# Nanobody design against a clostridial PadR family transcriptional regulator

Target, a PadR family transcriptional regulator from Clostridia: MTNKSQMLKGILEGCVLKILNDEPCYSGELVVKLKEKGFDTVSEGTLFPMLLRLENKGLFDVERVSNPLGPSRKYYRLNDTGKAELTKFIKEWEEFRSLIDSVLEGKQ

Starting nanobody, numbered sequentially along the chain: QVQLVESGGGLVQAGGSLRLSCTASGYSISSYFLAWYRQAPGKERELVAAIYSEDDIDYADSVKGRFTISRDNTKNTVSLQMDSLKPEDTAVYYCNAVYVSDEYGYEYEFWGQGTQVTVSS

This is the structural model for those sequences.
């Protein structure tokens, strides 16, 4: 695991919440959107544990789309609990980003 | 089709141990996310343990430190070692396997028939 990967691990969850808040989607579409933002190593399989954990925490309304005996897809929508978690993440990120930028840019 | 068969359930005294085993047939489990769920009478089915990779394992808070999930790809099995058992652990335990397609996010999910674990005081 690279230093970049370790630094991004906790942040990726917040990015996922943000993307799903903007537009509910299937995990395949989520992978595409994340790659478009520069998360080049994500895949359906690497996101599955994260999505399952967030679902188990009650952050999503999930609809399964398929027949009962065949493969299914989950359509993910951020529920009110998930939206509150996203709001907290954005606030904490803004504070953290300002702190880090102050040090790295050498300003004031 | 993948078929999952659980074994190792039974009656045990509180404080005792059991080892559940789940053997897959039809396909190799090496590409699957594997889990154990349990369901007590009148309660919803709940996750007990999931193994996503050698380094990525989840446990329910109620079983952390007492239960250990492991997989053996050569025997095509996933196991749940259950130590320090409590009456609250009494439930039907189900083996679960999920394959996630790299295209469109399709999930191929399979369940075993369940094995009863009863912990007496």
């Amino acid at each position: 695991m690279t230093n970049k990967s370790q630094m991004l691990k906790g942040i990726l969850e917040g990015c996922v919440l943000k993307i799903l808040n903007d537009e509910p989607c299937y995990s395949g579409e989520l992978v595409v959107k994340l790659k478009e933002k520069g998360f080049d190593t994500v895949s359906e399989g690497t996101l599955f544990p994260m999505l399952l954990r967030l679902e188990n925490k009650g952050l999503f309304d999930v609809e399964r789309v398929s027949n009962p005996l065949g493969p299914s897809r989950k359509y993910y929508r951020l529920n009110d609990t998930g939206k509150a978690e996203l709001t907290k993440f954005i606030k904490e990120w803004e504070e953290f980003r300002s702190l880090i930028d102050s040090v790295l840019e050498g300003k004031q | 089709q993948v078929q999952l068969v659980e074994s190792g359930g039974g009656l045990v005294q509180a404080g005792g141990s059991l080892r559940l085993s789940c053997t897959a047939s039809g396909y190799s489990i090496s590409s699957y996310f594997l889990a154990w769920y349990r369901q007590a009478p009148g309660k919803e089915r709940e996750l007990v343990a999931a193994i996503y990779s050698e380094d990525d394992i989840d446990y329910a808070d109620s079983v952390k430190g007492r239960f250990t999930i492991s997989r053996d790809n050569t025997k095509n099995t996933v196991s749940l070692q259950m130590d320090s058992l409590k009456p609250e652990d009494t439930a039907v335990y189900y083996c679960n396997a999920v394959y996630v397609s790299d295209e469109y996010g399709y999930e191929y999910e399979f369940w075993g028939q369940g094995t009863q674990v009863t912990v007496s005081s």

All structures and binding outcomes here come from prediction, and none is measured.

## Step 1: G105A and Y106F

For the G105A/Y106F variant, the predicted interface is worse than that of the starting design, which is retained. In the binder's CDR3, G105 makes a backbone hydrogen bond to target E44, whereas alanine rests against target G28 instead. Y106 lies along target P71, S72 and R73, but phenylalanine keeps only R73. Binder E107 also loses its salt bridge to target R64, suggesting that the loop shifts.

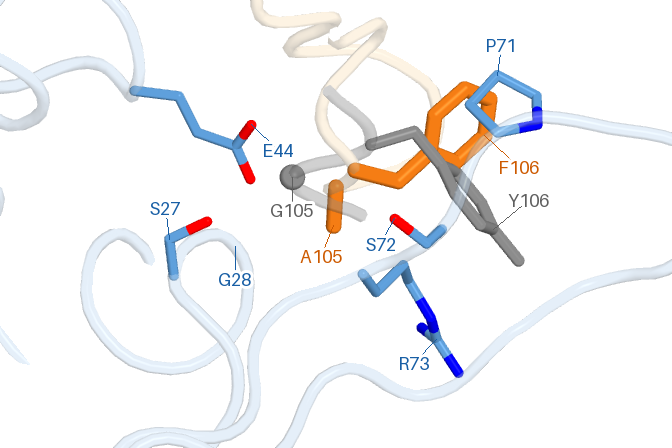
G105A and Y106F near target G28, E44 and P71 to R73, with old side chains gray, new ones orange and target residues blue. Each close-up shows one of several predicted models, with close polar atoms joined by dashes; the text counts only contacts that most of the models share.

## Step 2: F33Y and D56Q

Engineered into the starting design, F33Y and D56Q greatly loosen predicted binding, leaving no reliable placement, and are dropped. Binder F33, in CDR1, ordinarily covers target G45, F48 and P49, while D56, in CDR2, forms a salt bridge with target R53. The swaps add a hydroxyl at a nonpolar patch and remove a complementary charge; either could be responsible.

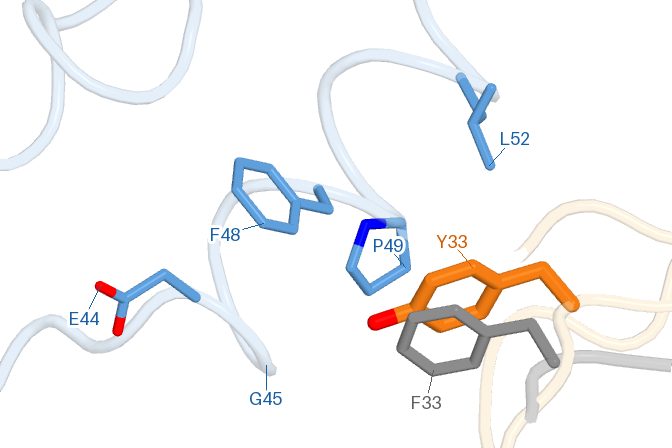
F33Y with target G45, F48 and P49.

## Step 3: F33Y and Y104R

Bearing F33Y and Y104R, the binder is predicted to bind less strongly and is set aside. Y33 still meets target F48 and P49 but loses G45, perhaps because the hydroxyl fits poorly. In CDR3, Y104 only grazes target G28, E44 and R73, and arginine finds no lasting partner.

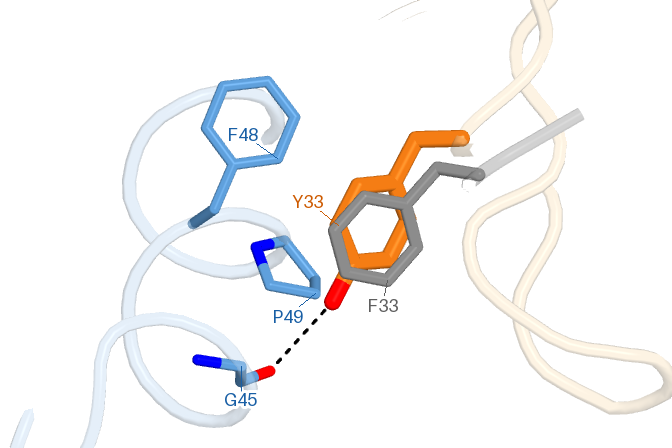
F33Y beside target G45, F48 and P49.

## Step 4: Y52V and V98Y

For the Y52V/V98Y variant, the computed interface is far worse, with no dependable arrangement, so the starting design stays. Binder Y52, in CDR2, spans target P49, L52 and R53, and V98, in CDR3, touches target F48. Valine may be too short for the first site, or tyrosine too bulky for the second.

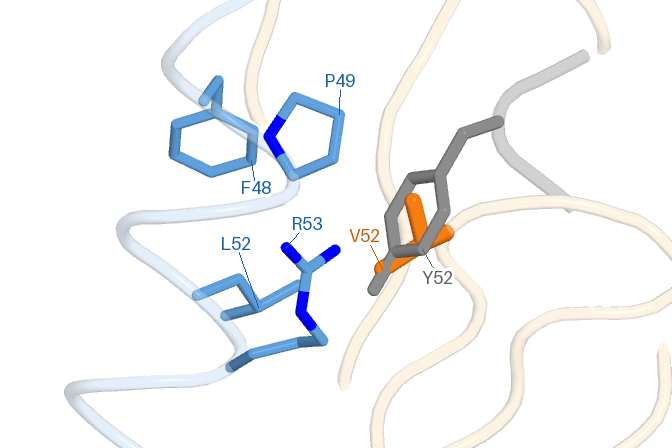
Y52V with target F48, P49, L52 and R53.

## Step 5: D58Q and Y108N

Introduced together, D58Q and Y108N sharply weaken predicted binding and are discarded. The swaps remove the CDR2 charge that pairs with target R53 and the CDR3 ring that lies against target P71. The complex cannot be modelled with confidence, and the two effects cannot be separated.

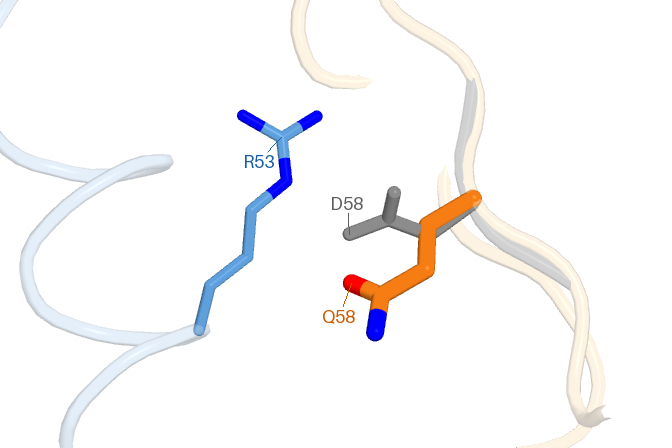
D58Q near target R53, with the variant laid onto the earlier design's pose.

## Step 6: Y52Q and Y106F

With Y52Q and Y106F, the binder is expected to bind far less strongly, and neither swap is kept. Its position on the target becomes uncertain. Phenylalanine at 106 still allows a complex in step 1, so suspicion falls on glutamine, which offers no flat surface to target P49 and L52.

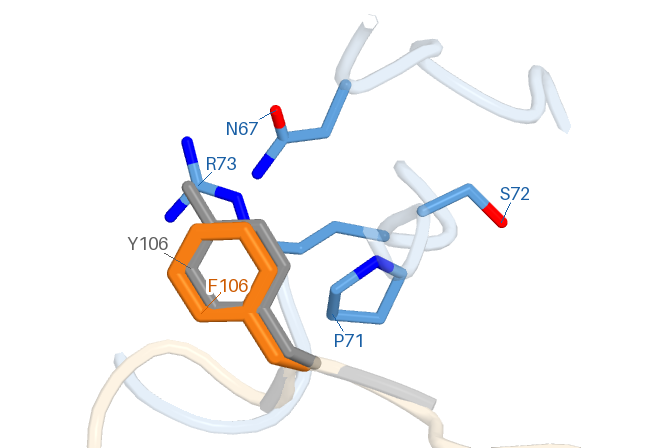
Y106F with target P71, S72 and R73.

## Step 7: Y52W and Y106V

For the Y52W/Y106V variant, predicted binding is much worse, and the starting design stands. No convincing complex emerges. Tryptophan preserves aromatic character at binder position 52, whereas valine removes the ring lying along target P71 to R73, plausibly the greater loss.

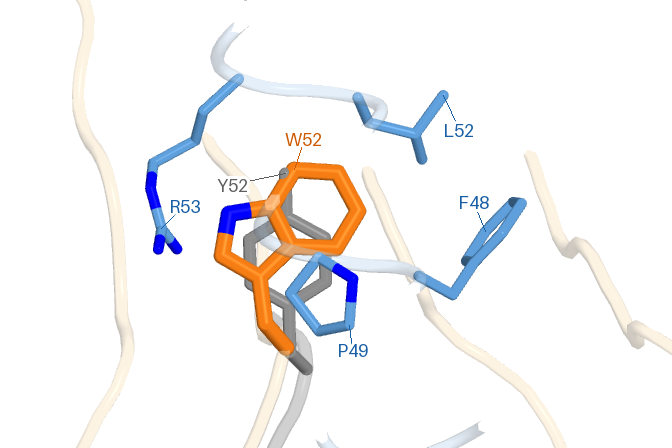
Y52W with target F48, P49, L52 and R53.

## Step 8: Y52E and E103S

Placed in the starting design, Y52E and E103S greatly loosen modelled binding, yield no trustworthy placement and are rejected. Binder E103, in CDR3, only brushes target E44, so position 52 is the likelier cause. Glutamate could in principle pair with target R53, but it brings charge to the nonpolar P49 and L52.

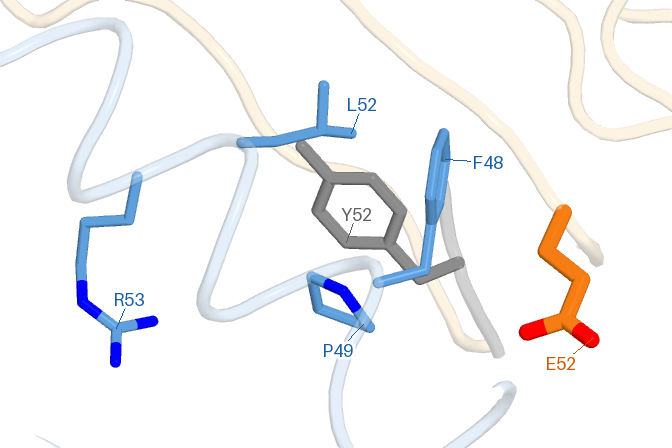
Y52E with target P49, L52 and R53.

## Step 9: Y52F and Y104T

Carrying Y52F and Y104T, the binder has roughly unchanged predicted strength and does not replace the starting design. F52 retains target P49, L52 and R53, suggesting that the tyrosine hydroxyl is dispensable. T104 remains marginal, and binder D102 gains a hydrogen bond to target S43 without evident benefit.

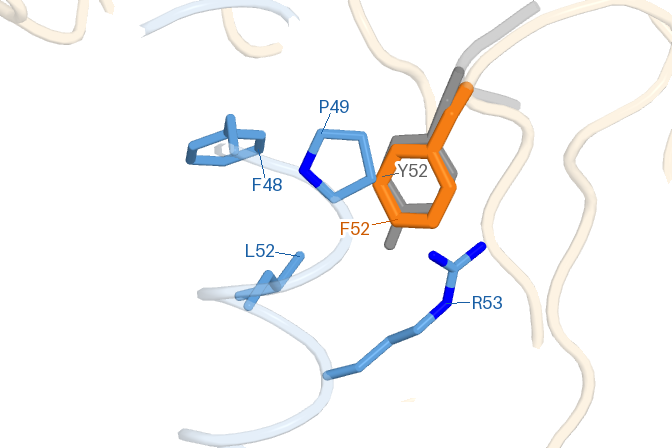
Y52F with target P49, L52 and R53.

## Step 10: Y106R and Y108N

For the Y106R/Y108N variant, the predicted interface is far worse and poorly defined, so both swaps are dropped. They remove the CDR3 rings that contact target P71, and arginine may also be repelled by target R73.

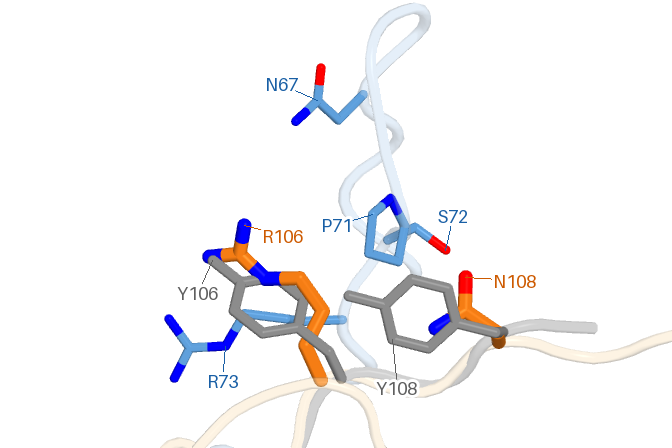
Y106R and Y108N with target P71, S72 and R73.

## Step 11: Y52Q and D58E

Built into the starting design, Y52Q and D58E severely weaken computed binding and are not retained. No secure placement is found. Glutamate keeps the negative charge facing target R53, though on a longer side chain, so losing the ring at binder position 52 again seems the likelier problem.

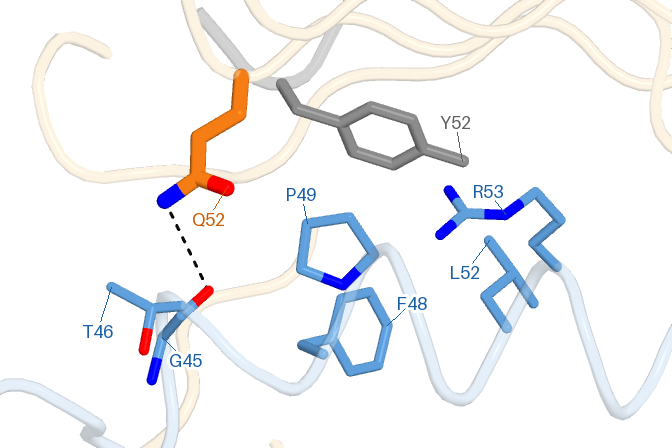
Y52Q with target F48, P49, L52 and R53.

## Step 12: Y52W and S101V

Bearing Y52W and S101V, the binder is predicted to bind about as strongly, and the starting design stays. W52 keeps target P49 and L52 and trades R53 for F48. CDR3 position 101 skims target E44 with either side chain. Tryptophan's acceptance here points toward Y106V as the difficulty in step 7.

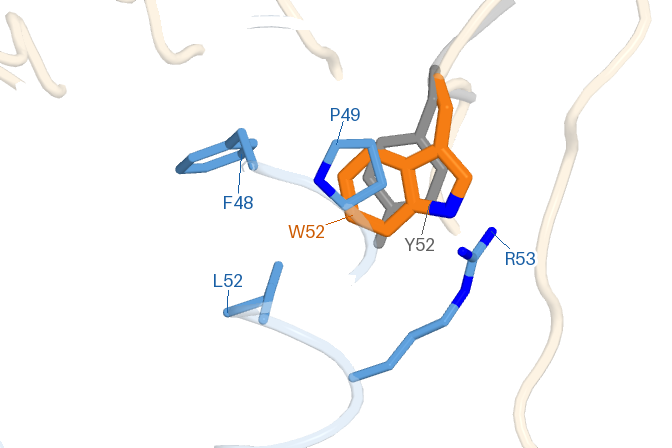
Y52W beside target F48, P49, L52 and R53.

## Step 13: Y52T and Y104R

For the Y52T/Y104R variant, the modelled interface is worse, and the pair is dropped. Short, polar T52 no longer holds any target residue, and binder D56 loses its salt bridge to target R53. A new backbone hydrogen bond between binder R104 and target R73 apparently fails to compensate.

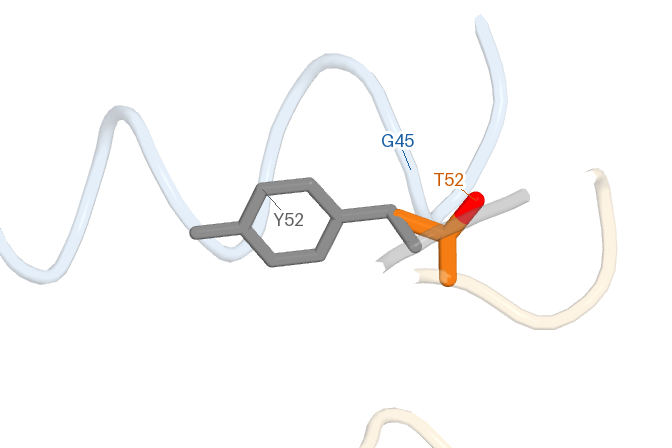
Y52T near target G45, with the old binder laid onto the new pose.

## Step 14: Y104R and Y106F

Engineered into the starting design, Y104R and Y106F roughly preserve predicted binding but are not adopted. R104 stays peripheral, and F106 holds target P71 and R73 while losing S72. Tolerance of this pair suggests that G105A, F33Y and Y52T drive the declines in steps 1, 3 and 13, respectively.

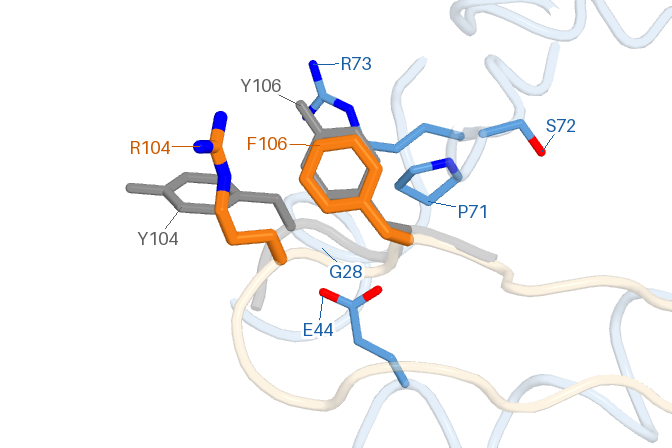
Y104R and Y106F with target E44, P71, S72 and R73.

## Step 15: Y52F and Y106W

With Y52F and Y106W, the binder is predicted to bind more strongly and becomes the best design so far. F52 now reaches target F48 as well as P49, L52 and R53, while W106 presents a broader ring to target P71, S72 and R73. Y52F brings no gain in step 9, hinting that tryptophan matters, although neither swap is isolated. Binder D102 also ends up near the like-charged target E44.

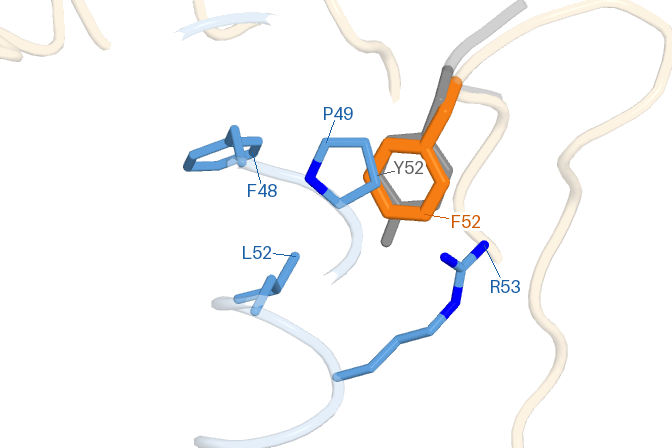
Y52F with target F48, P49, L52 and R53.

## Step 16: S101R and W106F

For the S101R/W106F variant, predicted binding is worse than for the step 15 design, which is retained. R101 forms no persistent contact, despite the opposite charge of target E44 nearby. F106 gives up target S72, consistent with the larger ring covering this segment better.

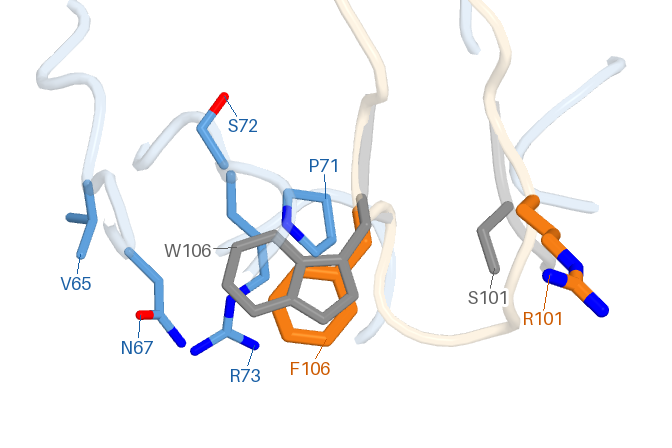
S101R and W106F with target P71, S72 and R73.

## Step 17: D58Y and Y104R

Added to the best design so far, D58Y and Y104R tighten predicted binding and are carried forward. Y58 exchanges the salt bridge to target R53 for a hydrogen bond to target N56, so an acid is evidently not required here. R104 makes a backbone hydrogen bond to target E44, and binder framework residue L47 settles against target L52 and N56. Y104R accompanies no gain earlier, which tentatively favors Y58 as the cause.

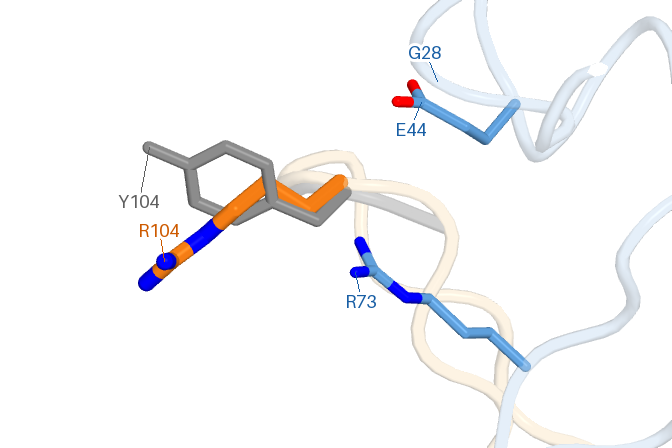
Y104R with target G28, E44 and R73.

## Step 18: E54P and D102E

Bearing E54P and D102E, the binder is expected to bind more strongly and becomes the best design so far. Binder D102 sits close to the like charge of target E44. The longer glutamate instead lies against target S43 and E44 and hydrogen-bonds to the backbone of E44 and G45, a plausible source of the gain. CDR2 position 54 stays clear of the target either way, so contacts cannot reveal any contribution from proline.

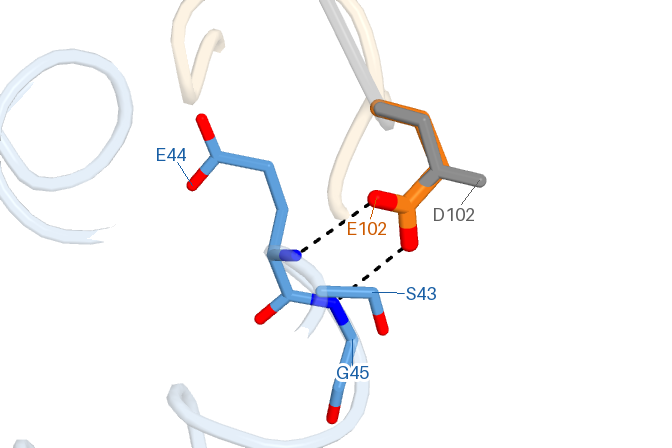
D102E with target S43, E44 and G45.

## Step 19: F52I and G105S

For the F52I/G105S variant, the predicted interface is far worse, with no reliable complex, and both swaps are dropped. Isoleucine is nonpolar but lacks the ring that spans target F48, P49, L52 and R53. Serine may separately disturb the backbone through which binder G105 bonds to target E44.

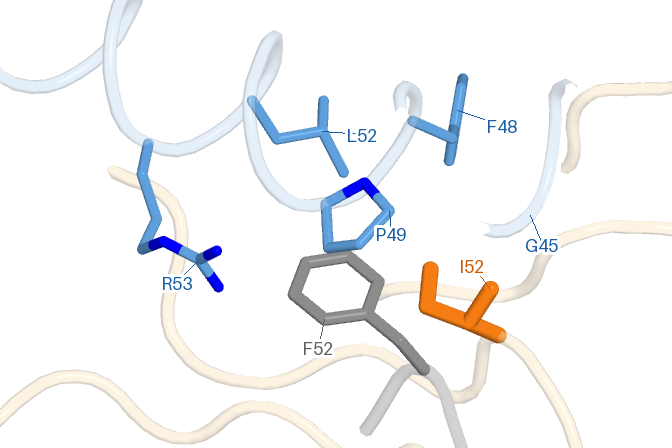
F52I with target F48, P49, L52 and R53.

## Final design and what the target favors

The best design overall comes from step 18 and carries Y52F, E54P, D58Y, D102E, Y104R and Y106W. Its predicted binding is far better than at the start, although the modelled interface is only moderately confident.

Final sequence: QVQLVESGGGLVQAGGSLRLSCTASGYSISSYFLAWYRQAPGKERELVAAIFSPDDIYYADSVKGRFTISRDNTKNTVSLQMDSLKPEDTAVYYCNAVYVSEERGWEYEFWGQGTQVTVSS

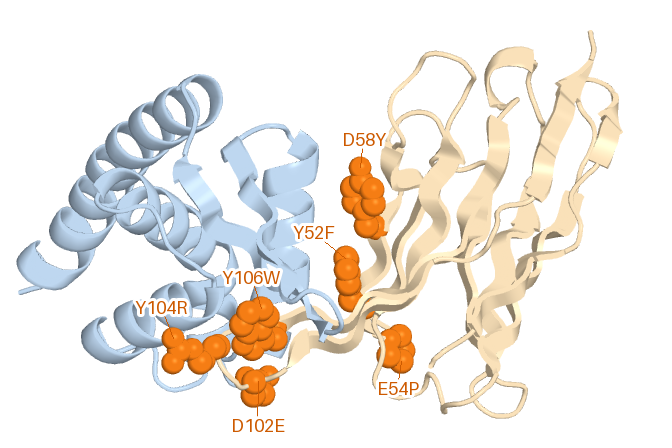
The final complex, with the target pale blue, the binder pale orange and side chains that differ from the start as orange spheres.

The predictions favor nonpolar cover for the target helix bearing G45, F48, P49 and L52, supplied by binder F33, L47, V98, V100 and an aromatic residue at 52. On the target strand from P71 to R73, they favor a broad ring at binder position 106, preferably tryptophan, with Y108 alongside.

Polar contacts complete the modelled interface. Binder D56 pairs with target R53, Y58 bonds to target N56, and E107 engages target R64 and the S72 backbone. Binder E102 and the G105 backbone hold the target around E44. Position 104 appears permissive, with its arginine finally lying near the like-charged target R73.

Every variant with a nonaromatic residue at binder position 52, 106 or 108, tyrosine at 33, or a replacement for G105 is predicted to bind worse. Because swaps always come in pairs, these are patterns to avoid rather than isolated effects, and the evidence is broadest for keeping the ring at 52.